User: An arginine, reaching from a helix into a cluster of antibody tyrosines, marks this site on an HTH tetR-type domain-containing protein from Myxococcota.

Target: MARAKEFDREVALEAAKAVFWRQGYEATSTEDLRHAMGIGRQSFYDSFRGKRELFVEVLERYNAEGVRGCVARVEAAPSALAGIEALLLSFSREKAEQRLLGCMGVTAVCELGVSDADVSRVGAASAARLEGLLEQQLKRAKAAGEVRDSVDERKQARLLYAAIIGMKVMSKAGASAEALRDVANAALDGLRARSSGAQRSKTGRPTSD

Starting antibody Fv: VH: DVQLQESGPSLVKPSQTLSLTCSVTGDSIAFSYWSWIRKFPGNRLEYMGYVHYDGLTFYNPSLKSRISITRDTSKNQYYLDLNSVTTEDTATYYCANYFGDYWGQGTLVTVSA VL: DIVLTQSPATLSVTPGNSVSLSCRASQSISFLLHWYQQKSHESPRLLIKAASIRLSGIPSRFSGSGSGTDFTLSINSVETEDFGMYFCQQDYLMPLTFGGGTKLEIK

How should I read each step?

Advisor: Structures and outcomes are all computed, not measured. Each step is compared with the parent sequence, the best design so far. H: and L: mark the antibody's heavy and light chains, each numbered sequentially. Target residues, like that arginine, Arg68, have no prefix.

User: Do H:Y98T, L:D91P and L:L93I improve binding?

Advisor: No, predicted binding is far worse. In the parent, H:Tyr98 lies against Arg68, L:Leu93 meets Gly132 and Gln136, and L:Asp91 holds Arg129 by a salt bridge and backbone hydrogen bond. Proline cannot supply that charge, but the variant has no reliable pose, so the cause is uncertain.

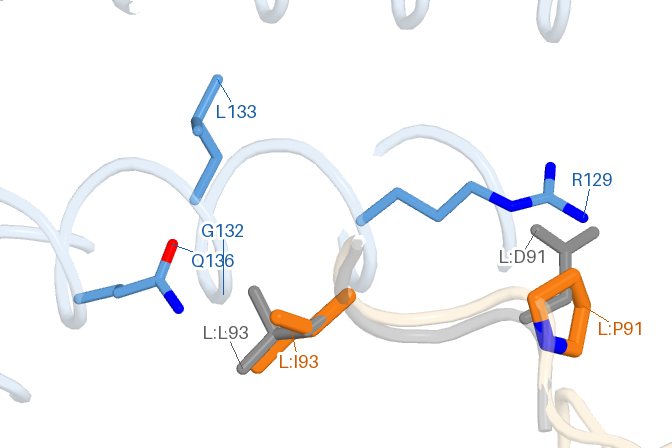
L:D91P and L:L93I overlaid on the parent's pose near Arg129, Gly132 and Gln136, with old side chains gray, new ones orange and target residues blue. In every panel, a dashed line is a polar contact in that particular model; the description keeps to bonds found in a majority of the models.

User: What would you anticipate from H:Y33L, L:H34F and L:D91N?

Advisor: A large predicted decline. H:Tyr33 normally covers Glu65 and Arg68, while L:His34 has no lasting contact. Asparagine keeps L:Asp91's shape without its charge, which may matter, though the variant cannot be placed with confidence.

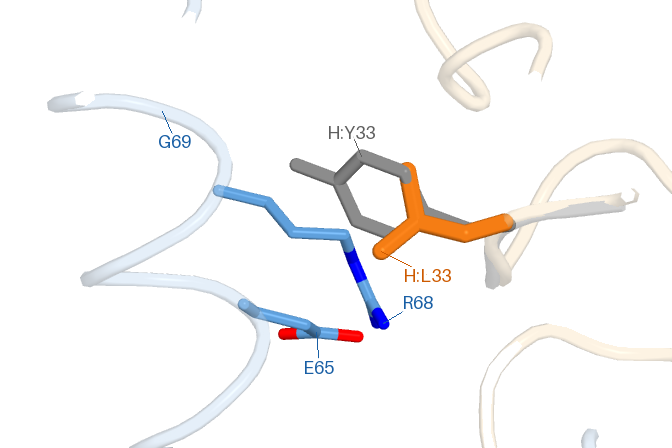
H:Y33L overlaid on the parent's pose near Glu65 and Arg68.

User: Do L:F31Y, L:A50E and L:D91Y raise, lower or preserve binding?

Advisor: They lower it sharply in the prediction, leaving the pose unresolved. The parent's L:Phe31 rests on Arg121, Ala124 and Ala125, and L:Ala50 grazes Arg121. Losing L:Asp91 is again a suspect, but is not tested alone.

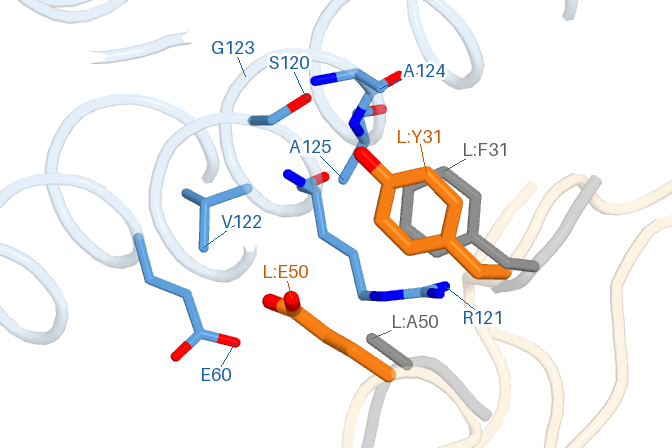
L:F31Y and L:A50E overlaid on the parent's pose near Arg121, Ala124 and Ala125.

User: Should H:F99L bind worse than the parent sequence?

Advisor: No, it is predicted to bind better and becomes the parent. In CDR-H3, H:Phe99 touches Arg61 and Ala64, whereas leucine makes no lasting contact. H:Tyr33 gains a hydrogen bond to Arg68 and H:His52 one to Glu65's backbone, although H:Asp101 loses its Arg61 salt bridge. The smaller side chain may let neighboring loops settle.

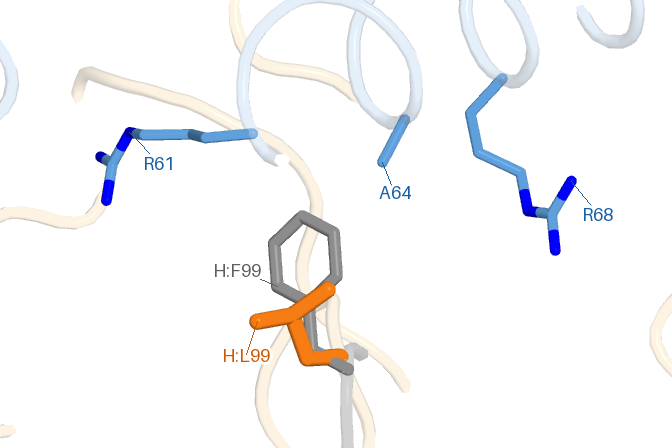
H:F99L near Arg61, Ala64 and Arg68.

User: H:G26S, L:S52Y and L:Y92E: keep or toss?

Advisor: Toss; predicted binding is much worse, with no dependable pose. H:Gly26 and L:Ser52 only skim the target, but L:Tyr92 lies over Ala128 and Gly132. That small-residue patch probably suits a ring better than a charge.

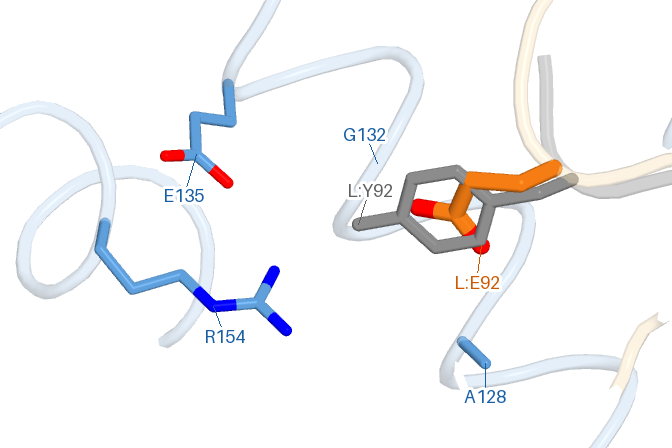
L:Y92E overlaid on the parent's pose near Ala128 and Gly132.

User: What does L:F31S do to affinity?

Advisor: It greatly lowers predicted affinity, and the pose becomes uncertain. This lone mutation shows that L:Phe31, in CDR-L1, matters. Serine is presumably too small and polar to cover Ala124, Ala125 and the Arg121 side chain.

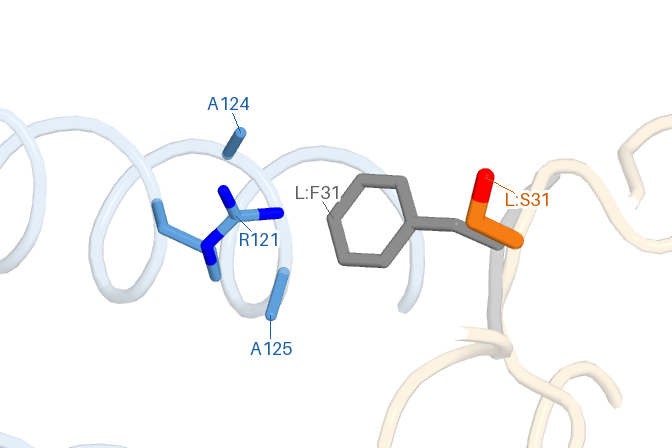
L:F31S overlaid on the parent's pose near Arg121, Ala124 and Ala125.

User: Do H:G26L, H:Y33F and H:Y98L improve binding?

Advisor: No, predicted binding is worse. H:Leu26 stays peripheral. H:Phe33 and H:Leu98 both touch Arg68, but the hydrogen bonds from H:Tyr33 to Arg68 and H:Tyr98 to Arg61 disappear, as does H:His52's to Glu65. Those polar losses may add up.

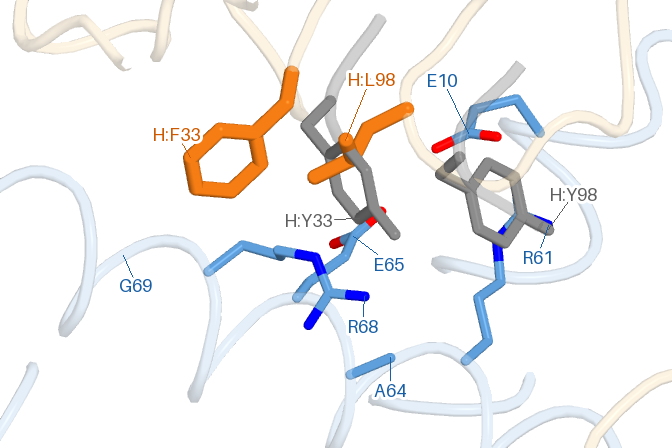
H:Y33F and H:Y98L near Arg61, Glu65 and Arg68.

User: What would you expect from H:F31R, H:F58K and L:F31E?

Advisor: A steep predicted decline, without a credible pose. The parent's H:Phe31 meets Glu14, H:Phe58 meets Glu75 and L:Phe31 meets Arg121, so the new charges look complementary. Yet the rings are gone, and losing L:Phe31 could be enough, judging from serine.

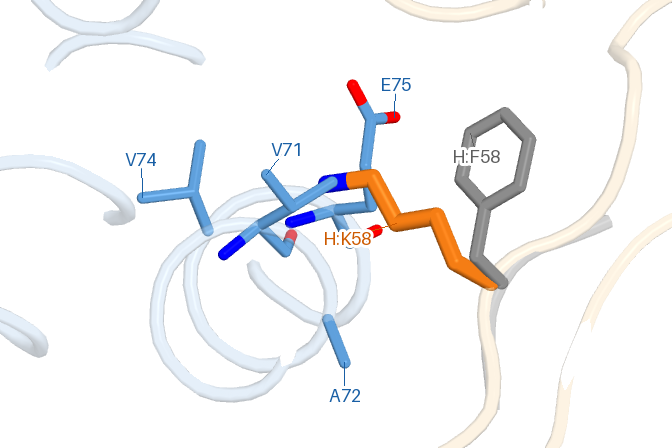
H:F58K overlaid on the parent's pose near Val71 and Glu75.

User: Do H:Y98D, H:D101E and L:I53V raise, lower or preserve binding?

Advisor: They raise predicted binding, and all carry forward. H:Asp98 trades tyrosine's Arg61 hydrogen bond for a salt bridge with Arg68. The longer H:Glu101 bridges to Arg61, which aspartate no longer does in the parent, and L:Val53 still touches Arg121. Charge pairing is a plausible explanation, though no mutation is isolated.

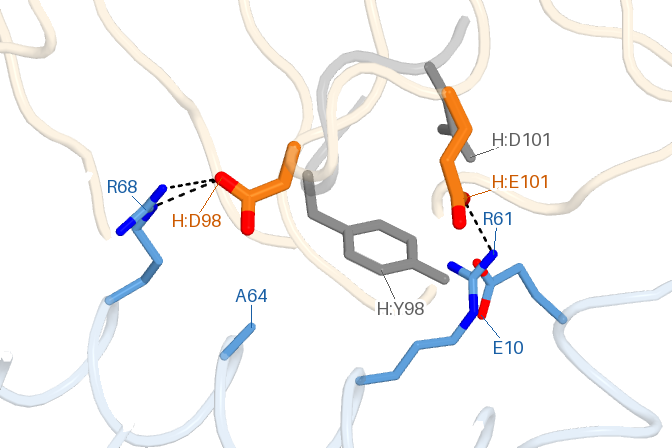
H:Y98D and H:D101E near Arg61 and Arg68.

User: Should H:S32H, H:Y50E and L:L32F bind worse than the parent?

Advisor: Yes, far worse by prediction, with no trustworthy pose. H:Ser32 is marginal, but H:Tyr50 lies against Arg68 and hydrogen-bonds to its backbone, and L:Leu32 fits against Ala125 and Arg129. Glutamate may not replace the ring, and the bulkier residues may crowd the interface.

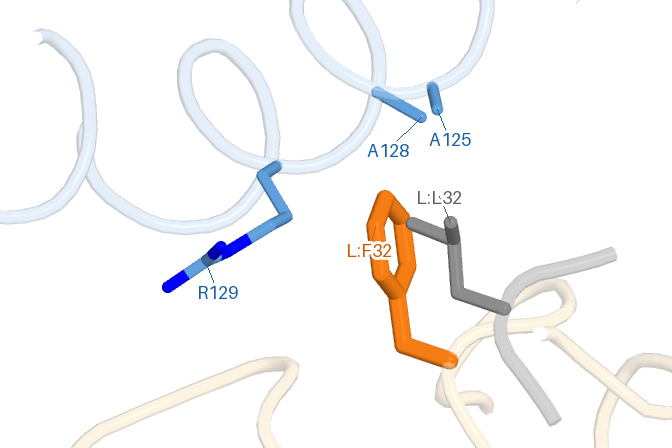
L:L32F near Ala125, Ala128 and Arg129.

User: H:I29V, H:Y33F and L:V53I: keep or toss?

Advisor: Either; predicted binding is about the same, so the parent stands. H:Val29, like isoleucine, stays off the target, and L:Ile53 retains Arg121. H:Phe33 loses tyrosine's hydrogen bond to Gly69's backbone but still covers Glu65 and Arg68, suggesting that the ring matters more than the hydroxyl here.

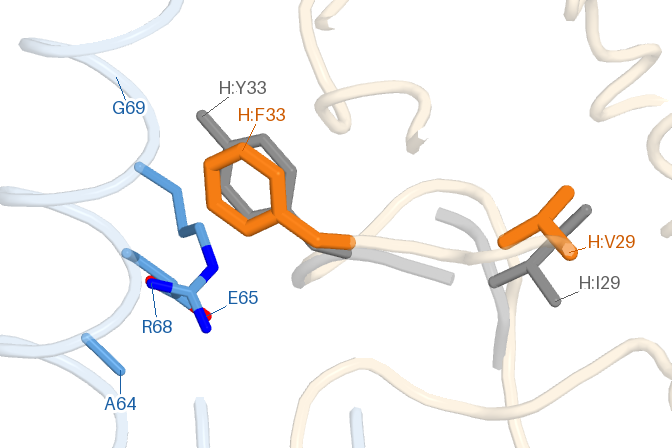
H:Y33F and H:I29V with Glu65, Arg68 and Gly69.

User: What does H:F31Y do to affinity?

Advisor: Nothing meaningful in the prediction, and it is not adopted. Either ring touches Glu10, Val11 and Glu14, and the hydroxyl finds no hydrogen-bond partner on the target.

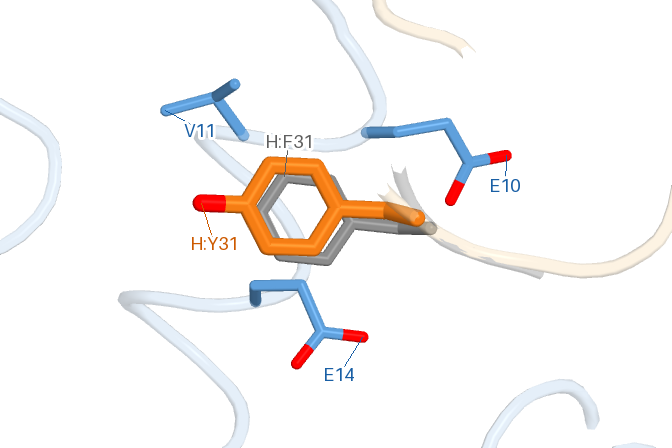
H:F31Y near Glu10, Val11 and Glu14.

User: Does H:L99T improve binding?

Advisor: No, it is predicted to be roughly neutral, so leucine stays. Both residues merely brush Arg61. H:His52 gains hydrogen bonds to the Glu65 and Gly69 backbones while H:Asp98 loses its Arg68 salt bridge, changes that may cancel.

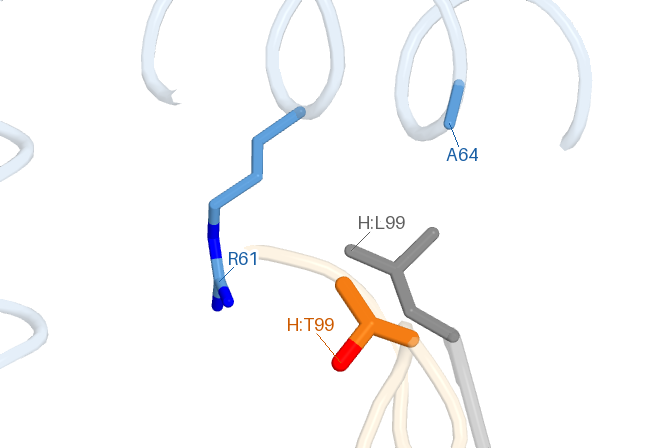
H:L99T near Arg61 and Ala64.

User: What would you anticipate from H:T57S, H:F58Y and L:S30K?

Advisor: A predicted improvement, making this the parent. In CDR-H2, H:Tyr58 keeps phenylalanine's Glu75 contact and adds Val71. H:Ser57 and L:Lys30, like their predecessors, only graze Ala72 and Ala128 respectively. H:Tyr33 also reaches Ala64, and H:His52 bonds to Glu65's backbone. A closer fit along this helix may explain the gain, but the credit cannot be divided.

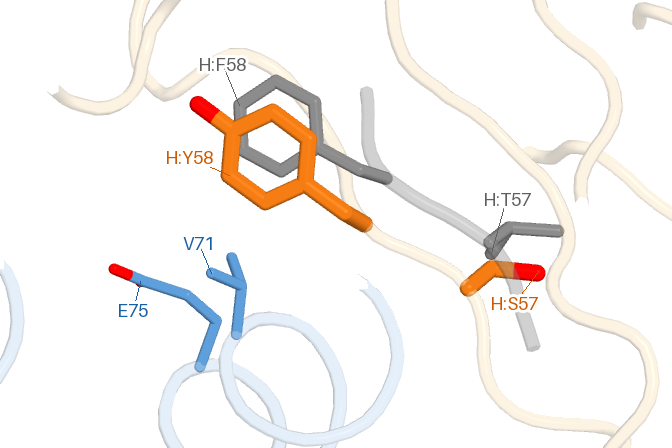
H:F58Y and H:T57S with Val71 and Glu75.

User: Do H:D54E, H:E101D and L:Y92L raise, lower or preserve binding?

Advisor: They roughly preserve predicted binding, and the parent is retained. H:Glu54 gains a salt bridge with Arg73, and H:Asp101 keeps the one with Arg61. L:Leu92 holds Ala128 but gives up Gly132, perhaps offsetting the gain.

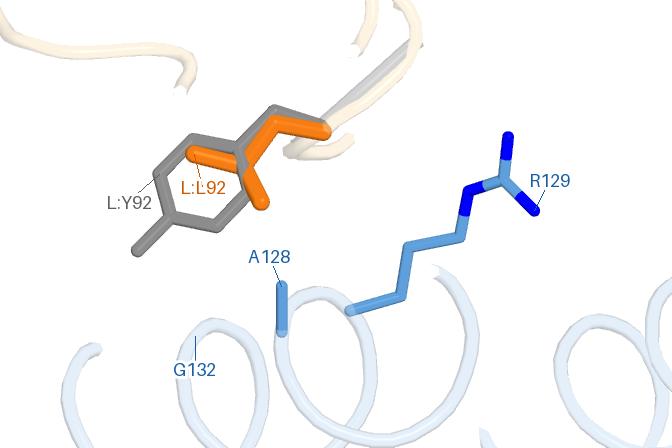
L:Y92L near Ala128, Arg129 and Gly132.

User: Should H:Y33P, L:D91G and L:L93A bind worse than the parent?

Advisor: Yes, predicted binding is much worse, and no firm pose emerges. The mutations remove H:Tyr33's ring from Ala64, Glu65 and Arg68, shorten L:Leu93 beside Gly132, and eliminate the charge of L:Asp91, which by now bridges both Arg68 and Arg129. Any of these could contribute.

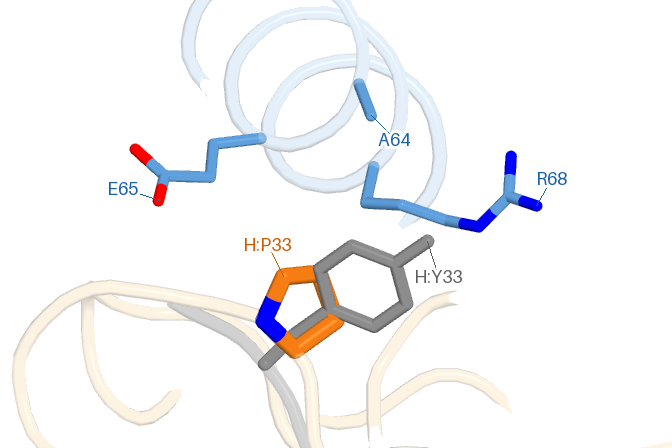
H:Y33P overlaid on the parent's pose near Ala64, Glu65 and Arg68.

User: H:D54M, L:V53T and L:Y92Q: keep or toss?

Advisor: Toss; predicted binding falls heavily and the pose moves. H:Met54, like aspartate, only skims Arg73, and L:Thr53 loses valine's Arg121 contact. L:Gln92 swaps tyrosine's cover of Ala128 and Gly132 for a hydrogen bond to Ala128's backbone. Polar groups seem poor substitutes on these surfaces.

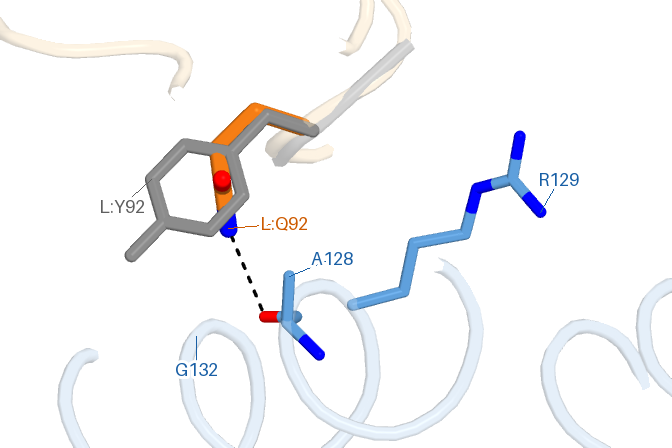
L:Y92Q near Ala128, Arg129 and Gly132.

User: Which design comes out best?

Advisor: The one carrying H:T57S, H:F58Y, H:Y98D, H:F99L, H:D101E, L:S30K and L:I53V. It has a confidently modelled interface and is predicted to bind far better than the start.

Final sequence: VH: DVQLQESGPSLVKPSQTLSLTCSVTGDSIAFSYWSWIRKFPGNRLEYMGYVHYDGLSYYNPSLKSRISITRDTSKNQYYLDLNSVTTEDTATYYCANDLGEYWGQGTLVTVSA VL: DIVLTQSPATLSVTPGNSVSLSCRASQSIKFLLHWYQQKSHESPRLLIKAASVRLSGIPSRFSGSGSGTDFTLSINSVETEDFGMYFCQQDYLMPLTFGGGTKLEIK

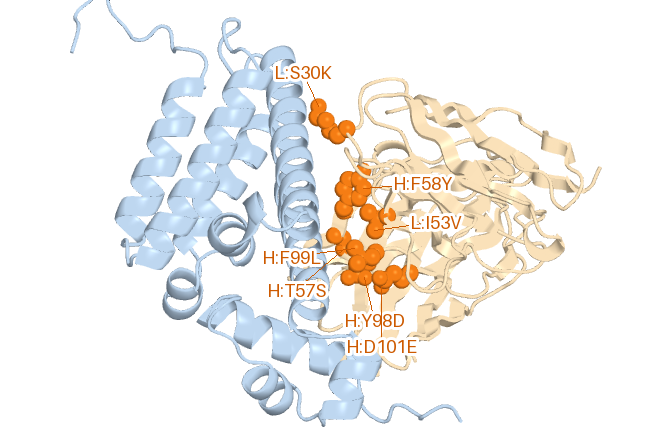
The final complex, with the target pale blue, the binder pale orange and side chains that differ from the start as orange spheres.

User: What does this target want from a binder?

Advisor: The predictions favor acids facing its arginines: H:Asp98 and H:Glu101 at Arg61, and L:Asp91 between Arg68 and Arg129. Every variant replacing L:Asp91 fares far worse, though always alongside other mutations.

They also favor rings against the helices. L:Phe31, over Arg121, Ala124 and Ala125, has the clearest evidence. H:Tyr33 and H:Tyr50 flank Arg68, and H:Tyr58 spans Val71 and Glu75. L:Tyr92 covers Ala128 and Gly132, where leucine appears tolerable, and valine or isoleucine suits L:53. At H:99, leucine or threonine is preferred to phenylalanine.

The changes they disfavor are removing L:Asp91's charge, shrinking L:Phe31 and, less certainly, putting small polar or charged side chains at L:53 or L:92, or trading the other contact rings for charges, even beside an opposite charge.